The target is a DUF305 domain-containing protein from Streptomyces.

Target sequence: DADALAGALMPGMATDAQLDELRRASGRKAEVLYLKLMTEHHRGGVHMAQGCVERCSVEVERNLAQGMVDAQESEILLMADMHRKRGATA

Starting minibinder sequence: MTKEEKEKVKRDIELSVLDILMKKKMGLPINIKMIIQSLKMIEVFYGVSYETIKRLVKELEKEYPGNIKEALEELEPIVEKLIEEEEQ

This is the structural model for those sequences.
């Protein structure tokens, strides 16, 4: 099971270490960490949801997954823009 | 629900909470539709009821080192609505 191997490829792909770092950070550092972590999270979520769009046998689940793909891709674009505005390199 | 599954679900919930908190601090819009869909995905993929999600949200509030009230004001009503819809 590829999901069990990586941990970082699952929904909520943030590791315990990444969450601990974010919990301790403040100000601009916290904002940059949040943007990086959430961008990675949304990309993992898109990958997983796209898999369901293609392979889930239940139509309701496929429709839900398609909605997630659309919403998370929109969030990725927003966060990339905010990350750039925070002065982080692309 | 195994201990590993519980921790993964709590991690996903915490990410939603942090997302809401940071968006409010940064003046960005909260994506309510995405939050709803994320909760539905948790229910589908982990087999975790919305009642269990509600309990885990309360556990997170007790365990979180900072104030997450503003995020819970957005998140808790959404969870309650999902519970109500499922009971119908």
């Amino acid at each position: 099971d590829a999901d069990a191997l990586a941990g970082a490829l699952m929904p909520g792909m943030a590791t315990d270490a990444q969450l601990d770092e974010l919990r301790r950070a403040s100000g601009r550092k916290a904002e940059v960490l949040y943007l990086k972590l959430m961008t990675e999270h949304h990309r993992g979520g898109v990958h997983m949801a796209q898999g369901c769009v293609e392979r889930c046998s239940v139509e309701v689940e496929r429709n839900l997954a398609q909605g997630m793909v659309d919403a998370q891709e929109s969030e990725i674009l927003l966060m990339a823009d905010m990350h750039r505005k925070r002065g982080a390199t692309a | 629900m195994t201990k590993e599954e519980k921790e993964k679900v709590k991690r996903d919930i915490e990410l939603s909470v942090l997302d809401i908190l940071m968006k409010k601090k940064m003046g960005l819009p909260i994506n309510i539709k995405m939050i709803i869909q994320s909760l539905k995905m948790i229910e589908v993929f982990y087999g975790v009821s919305y009642e269990t999600i509600k309990r885990l949200v309360k556990e997170l509030e007790k365990e979180y080192p900072g104030n997450i009230k503003e995020a819970l004001e957005e998140l808790e009503p959404i969870v309650e609505k999902l519970i109500e819809e499922e009971e119908q």

All structures and outcomes described here are computed predictions, and no binding has been measured.

The first mutant carries R11K in helix 1 of the binder, where Arg11 forms a salt bridge with the target's Asp16, hydrogen-bonds to its Ala14 backbone and packs against its Leu19. Given this replacement, the mutant is expected to surpass the starting design in binding. Lys11 preserves these interactions and also reaches the target's Met13, while the binder's Phe45 gains contact with target Cys52. The slimmer lysine may fit more easily while supplying the same charge. This mutant becomes the baseline.

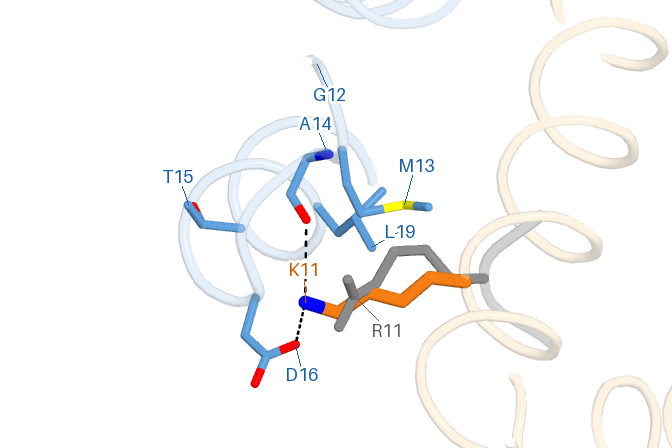
R11K beside the target's Met13, Ala14, Asp16 and Leu19, with the old side chain in gray, the new one in orange and target residues in blue. Dashes in these pictures mark polar contacts in a single prediction; a bond that most other predictions lack is treated as absent in the text.

K62E reverses a charge in binder helix 3, at a lysine that has no stable contact with the target. The replacement appears to have essentially no effect on predicted binding. Glu62 makes no stable contact either, which probably explains the indifference to charge. The baseline is unchanged.

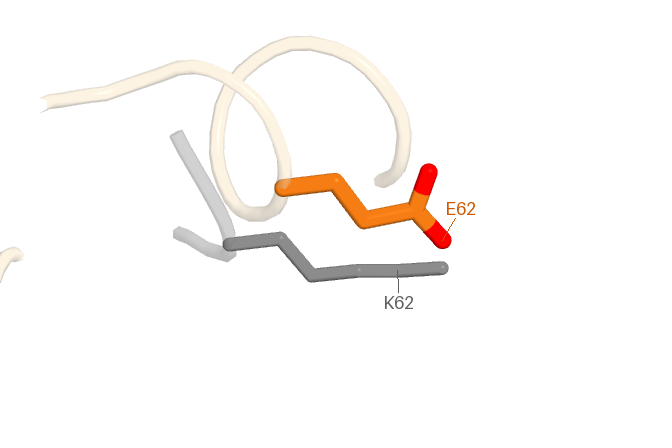
K62E, with no target residue near enough to be drawn.

F45H alters binder helix 2, where Phe45 rests against the target's Met48 and Cys52. In a word, the predicted binding is worse. The mutant cannot be placed reliably on the target, so its contacts are unknown, but a smaller, polar ring would plausibly suit these sulfur-containing, largely nonpolar partners less well. Phe45 stays.

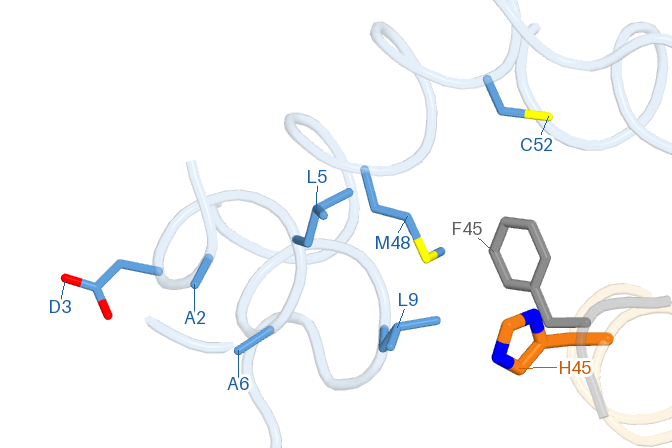
F45H with the target's Leu5, Leu9, Met48 and Cys52.

E14Q replaces the helix 1 glutamate that forms a salt bridge with the target's Arg23. This mutant is predicted to bind far less tightly than the baseline, and no dependable arrangement of the complex emerges. Glutamine has nearly the shape of glutamate but no charge, which suggests that the ionic pairing is what matters. Glu14 is retained.

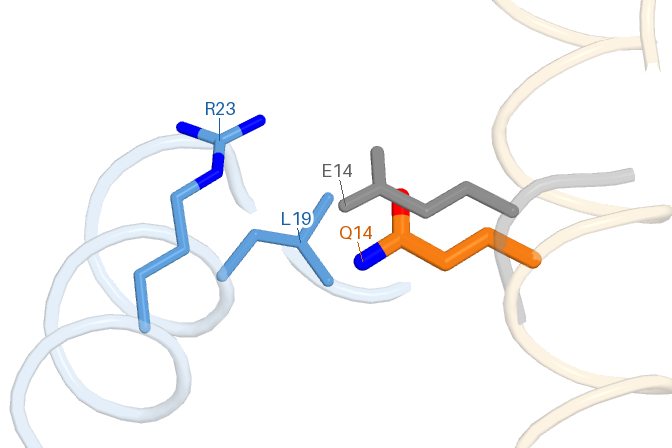
E14Q with the target's Leu19 and Arg23.

N31F lies in a binder loop, where Asn31 hydrogen-bonds to the target's Glu75. With this replacement, the mutant is expected to fall far short of the baseline. Its position on the target is uncertain. A phenyl ring cannot donate the hydrogen bond and would probably put nonpolar bulk beside a carboxylate, so the asparagine's polarity seems useful. The baseline keeps Asn31.

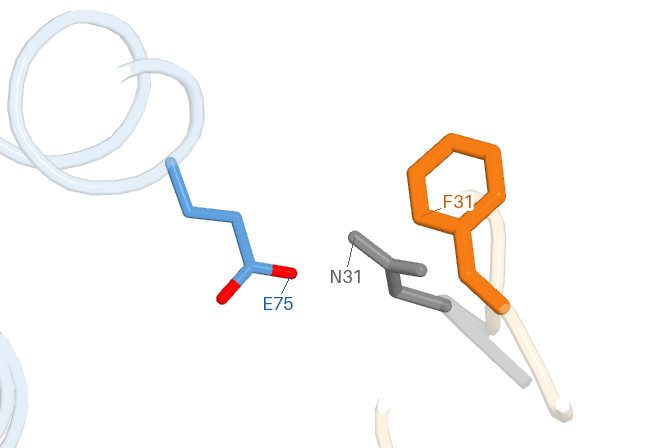
N31F with the target's Glu75.

M22H and M26Q are introduced together in helix 1. Both methionines pack against the target's Glu31 and Tyr34, and Met22 also touches its Ala30. The pair appears to impair predicted binding severely, leaving no trustworthy model of the complex. Making both side chains more polar may weaken their packing on the tyrosine ring, although the loss cannot be assigned to either alone. Neither is adopted.

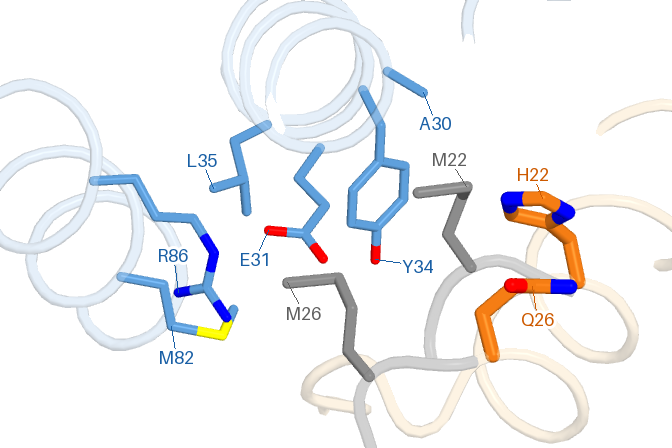
M22H and M26Q, laid onto the earlier design's pose, with the target's Ala30, Glu31 and Tyr34.

L15A shortens a helix 1 side chain that sits against the target's Leu19, Met38 and His41. The verdict on predicted binding is much worse. The binding mode is unresolved, but a lone methyl group would be unlikely to span these residues and probably leaves a cavity among them. The baseline stands.

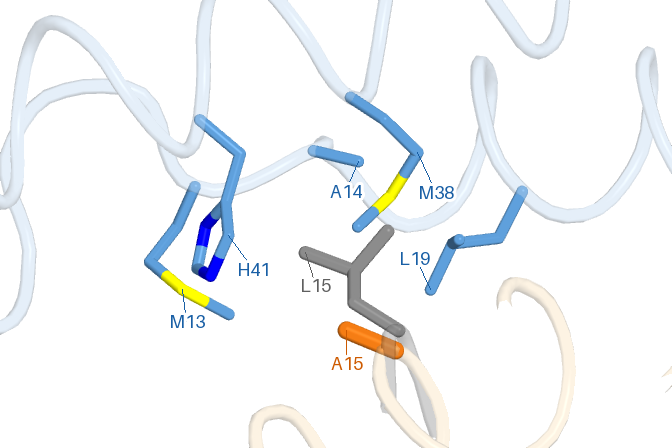
L15A with the target's Leu19, Met38 and His41.

The next mutant combines M26Y with V44I. In the baseline, Met26 lies against the target's Glu31 and Tyr34, and Val44 of helix 2 against its Glu61. The mutant is predicted to bind much more weakly than the baseline and cannot be positioned with confidence. Either larger side chain could crowd its site. Both mutants that remove Met26 fare badly, but each carries another replacement, so that position remains only a suspect. The pair is discarded.

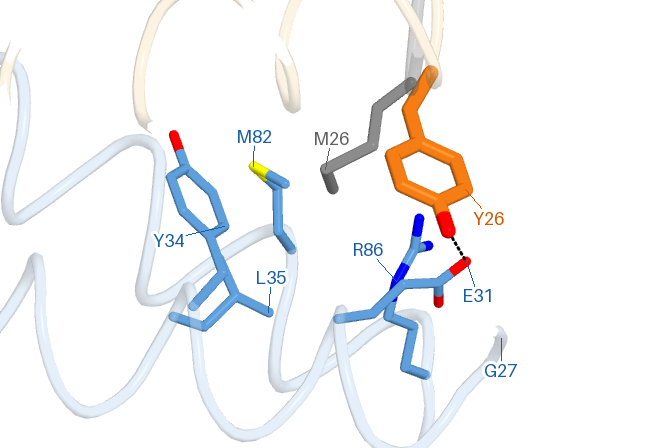
M26Y with the target's Glu31, Tyr34, Leu35 and Met82.

D19I changes a helix 1 aspartate that hydrogen-bonds to the target's Tyr34 and packs against that residue and Met38, while lying close to the like charge of target Glu75. Given D19I, binding is expected to drop well below that of the baseline. No reliable complex is obtained. The hydrogen bond may be worth more than any relief from charge repulsion, or the branched isoleucine may fit poorly. Asp19 remains.

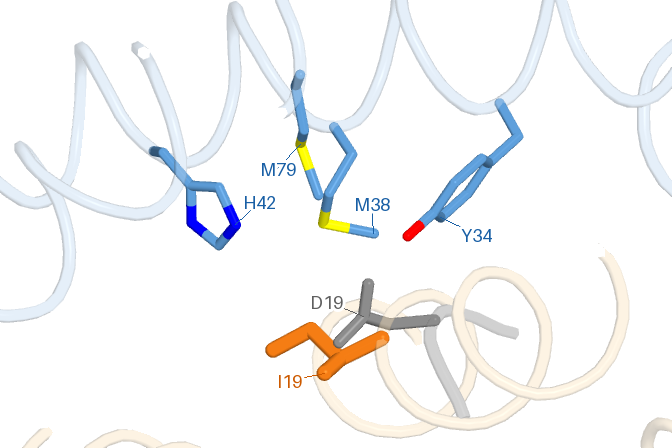
D19I, laid onto the earlier design's pose, with the target's Tyr34, Met38 and His42.

L18I and V57I are made together. Leu18 in helix 1 touches the target's Leu22, whereas Val57 in helix 3 has no persistent contact with the target. The pair appears to improve predicted binding. Ile18 still touches the same leucine and Ile57 still makes no lasting contact, so the contacts do not explain the gain, and neither replacement can be credited separately. Both enter the baseline.

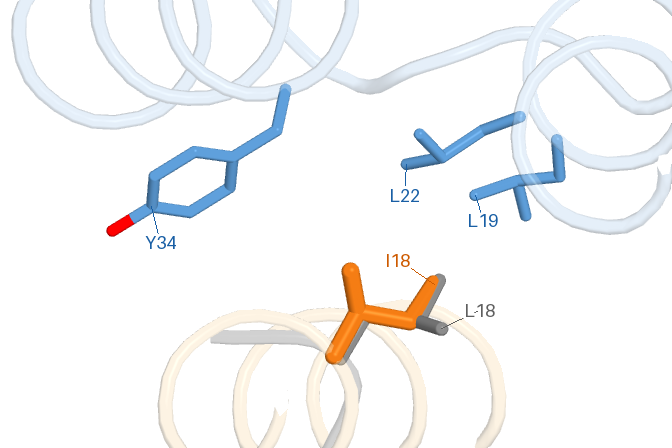
L18I with the target's Leu19, Leu22 and Tyr34.

D12E lengthens the helix 1 aspartate that hydrogen-bonds to the target's His41. Summed up in a word, the prediction is worse. Glu12 keeps the hydrogen bond and touches the target's Met13, but the binder's Leu15 loses contact with target Leu19. Accommodating the extra methylene may shift the neighboring packing. Asp12 is kept.

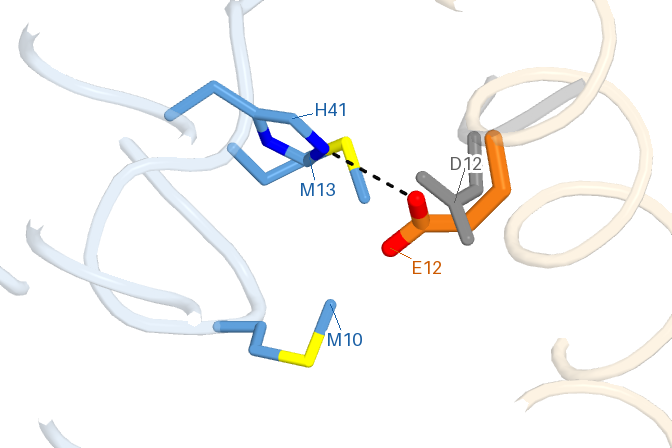
D12E with the target's Met10, Met13 and His41.

L15M returns to the binder leucine that packs against the target's Leu19, Met38 and His41. This mutant is predicted to bind far more tightly than the baseline. Met15 holds these contacts and adds the target's Ala14. Elsewhere, the binder's Asp12 gains target Met13, its Met34 gains target Gln72, and its Ile18 moves from target Leu22 to Leu19. Taken with the alanine result, this suggests a site that needs filling, which the longer, flexible methionine does best of the residues tried. L15M joins the baseline.

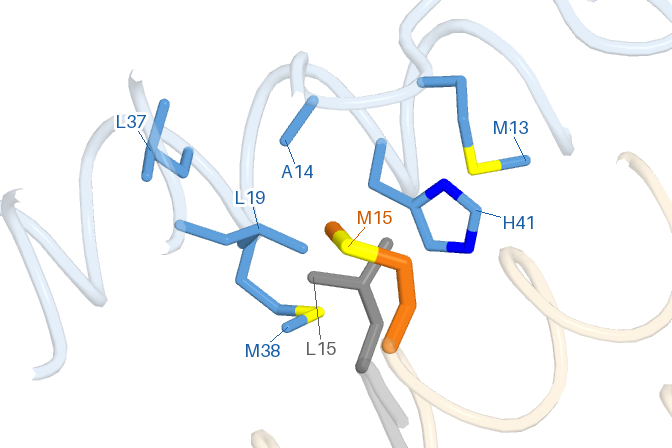
L15M with the target's Ala14, Leu19, Met38 and His41.

M22F is paired with L28A. The binder's Met22 contacts the target's Ala30, Glu31 and Tyr34, and its loop residue Leu28 contacts target Met82. With these replacements, the mutant is expected roughly to equal the baseline. Phe22 keeps the methionine's partners and adds the target's Leu22, while Ala28 still reaches Met82. The binder's Met26 gains target Met82 and Arg86, but its Met34 leaves target Gln72 and its Gln37 loses a hydrogen bond to the target's Gly67 backbone. Both replacements may be tolerated, or their effects may cancel. Neither is carried forward.

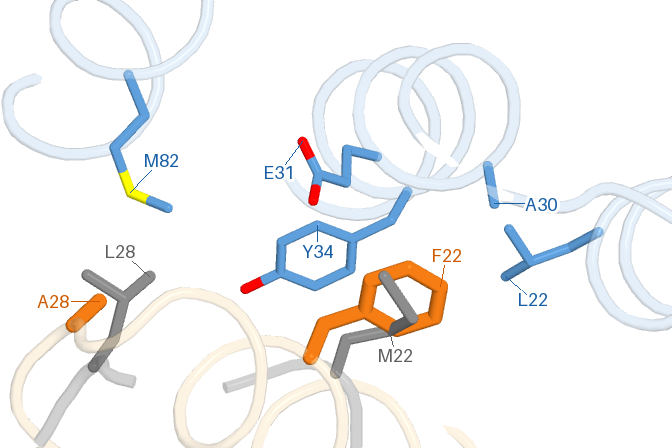
M22F and L28A with the target's Leu22, Ala30, Glu31, Tyr34 and Met82.

M34L and K40P both fall in binder helix 2. Met34 packs against the target's His42, Ala71, Gln72 and Glu75, and Lys40 against its Leu64. Together they appear to impair predicted binding greatly. Leu34 no longer reaches His42, Pro40 only grazes Leu64, and the hydrogen bond from binder Gln37 is lost. Proline lacks a backbone amide hydrogen and may distort the helix, though the shorter leucine could also contribute. The baseline retains both original residues.

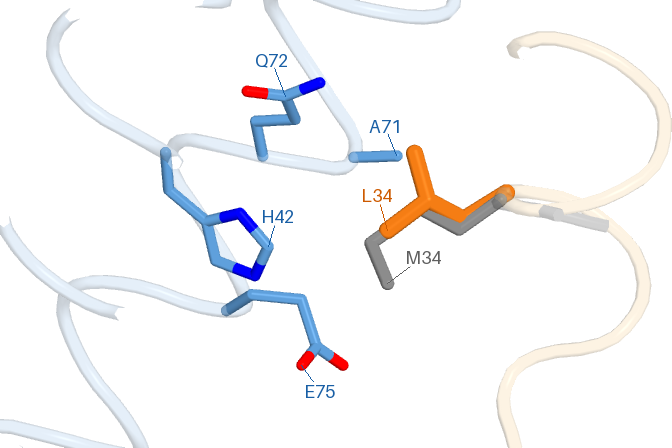
M34L with the target's His42, Ala71, Gln72 and Glu75.

D12E is next made on the baseline containing Met15, in which Asp12 touches the target's Met10 and Met13 as well as hydrogen-bonding to its His41. The one-word summary of predicted binding is again worse. Glu12 keeps His41 and Met13 but loses Met10. The binder's Phe45 also parts from target Leu5, its Met34 from target Gln72, and its Gln37 loses the backbone hydrogen bond. A decline in both backgrounds suggests that the shorter acid has the more suitable reach, and Asp12 stays.

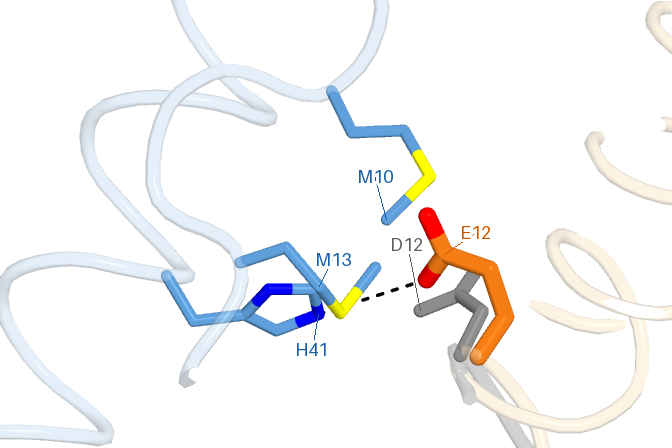
D12E in the Met15 background, with the target's Met10, Met13 and His41.

S38Y replaces a small helix 2 residue that only brushes the target's Met68 and Gln72. The mutant is predicted to bind far less tightly than the baseline. Tyr38 hydrogen-bonds to the target's His41 and packs against its Met68, but the binder's Asn31 loses its hydrogen bond to target Glu75, and its Met34 loses target His42 and Gln72. The ring probably makes its own contacts by displacing established ones. Ser38 is retained.

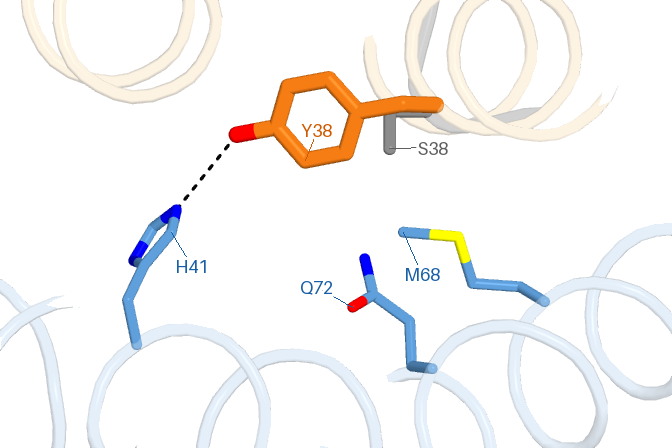
S38Y with the target's His41, Met68 and Gln72.

Another mutant combines D12E with Y64L. The binder's Asp12 engages the target's Met10, Met13 and His41, while its loop residue Tyr64 lies against target Arg23. Given this pair, the mutant is expected to fall short of the baseline. Glu12 again loses Met10, Leu64 makes no stable contact, and the hydrogen bond from binder Gln37 disappears. Since D12E alone produces a comparable decline, the result says little about the value of the tyrosine. Neither replacement is kept.

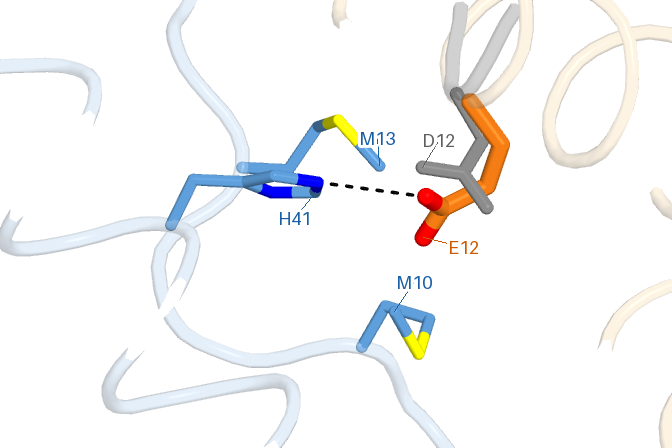
D12E in the mutant that also carries Y64L, with the target's Met10, Met13 and His41.

V44A trims the helix 2 valine that packs against the target's Glu61. The replacement appears to weaken predicted binding. Ala44 loses that contact and only skims the target's Leu64, so it is probably too short to cover this part of the surface. The baseline keeps Val44.

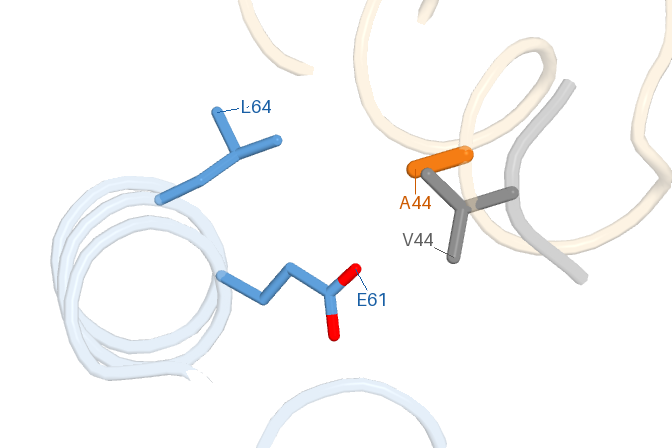
V44A with the target's Glu61 and Leu64.

M34W replaces the binder methionine lying against the target's His42, Ala71, Gln72 and Glu75. In short, predicted binding is much worse. Trp34 hydrogen-bonds to His42 and packs against it and Gln72, but loses Ala71 and Glu75. The binder's Met15 and Ile18 also leave target Leu19, and its Gln37 loses the backbone hydrogen bond. The rigid indole may fit poorly where methionine can bend, shifting the binder as a whole. Met34 stays.

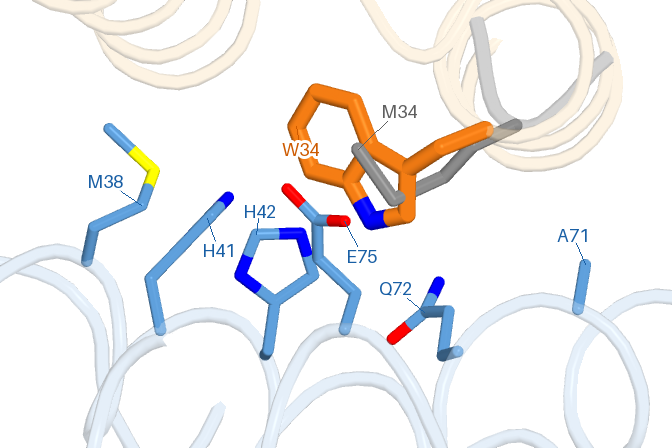
M34W with the target's His42, Ala71, Gln72 and Glu75.

The best design overall carries R11K, L15M, L18I and V57I. Its interface is modelled with confidence, and it is predicted to bind far better than the starting design.

Final sequence: MTKEEKEKVKKDIEMSVIDILMKKKMGLPINIKMIIQSLKMIEVFYGVSYETIKRLIKELEKEYPGNIKEALEELEPIVEKLIEEEEQ

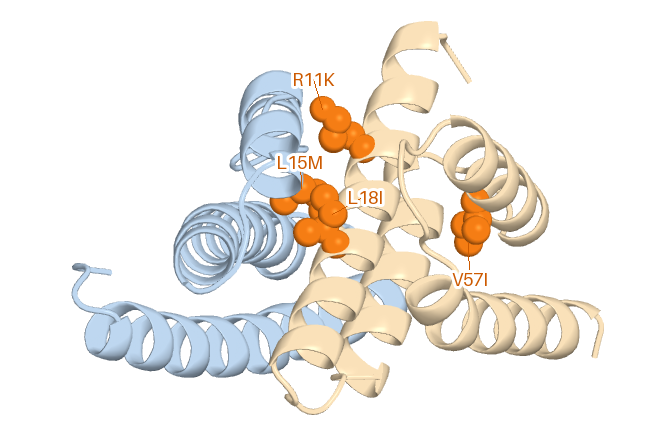
The whole final complex, with the target in pale blue, the binder in pale orange and side chains that differ from the start as orange spheres.

The predictions favor a binder that meets this target with helices 1 and 2, combining well-fitted nonpolar side chains with specific polar ones. In helix 1, they favor methionine at position 15, filling the space among the target's Ala14, Leu19, Met38 and His41. Around it they favor Lys11 for the target's Asp16, the short acid Asp12 for its His41, the charged Glu14 for its Arg23 and Asp19 for its Tyr34. Nonpolar residues at binder positions 22 and 26 seem suited to the target's Tyr34 region, although they were changed only in pairs, as were the isoleucines at 18 and 57.

In the following loop and helix 2, the predictions favor Asn31 as a hydrogen-bond donor to the target's Glu75, a flexible methionine at 34 near its His42 and Ala71, a small residue at 38, valine at 44 against its Glu61, and phenylalanine at 45 against its Met48 and Cys52. They disfavor removing the polar groups or charges that pair with the target, trimming binder positions 15 or 44 to alanine, making position 45 polar and, less certainly, placing proline in helix 2. They also disfavor large aromatic rings at binder positions 34 and 38, where a new hydrogen bond comes at the cost of existing contacts.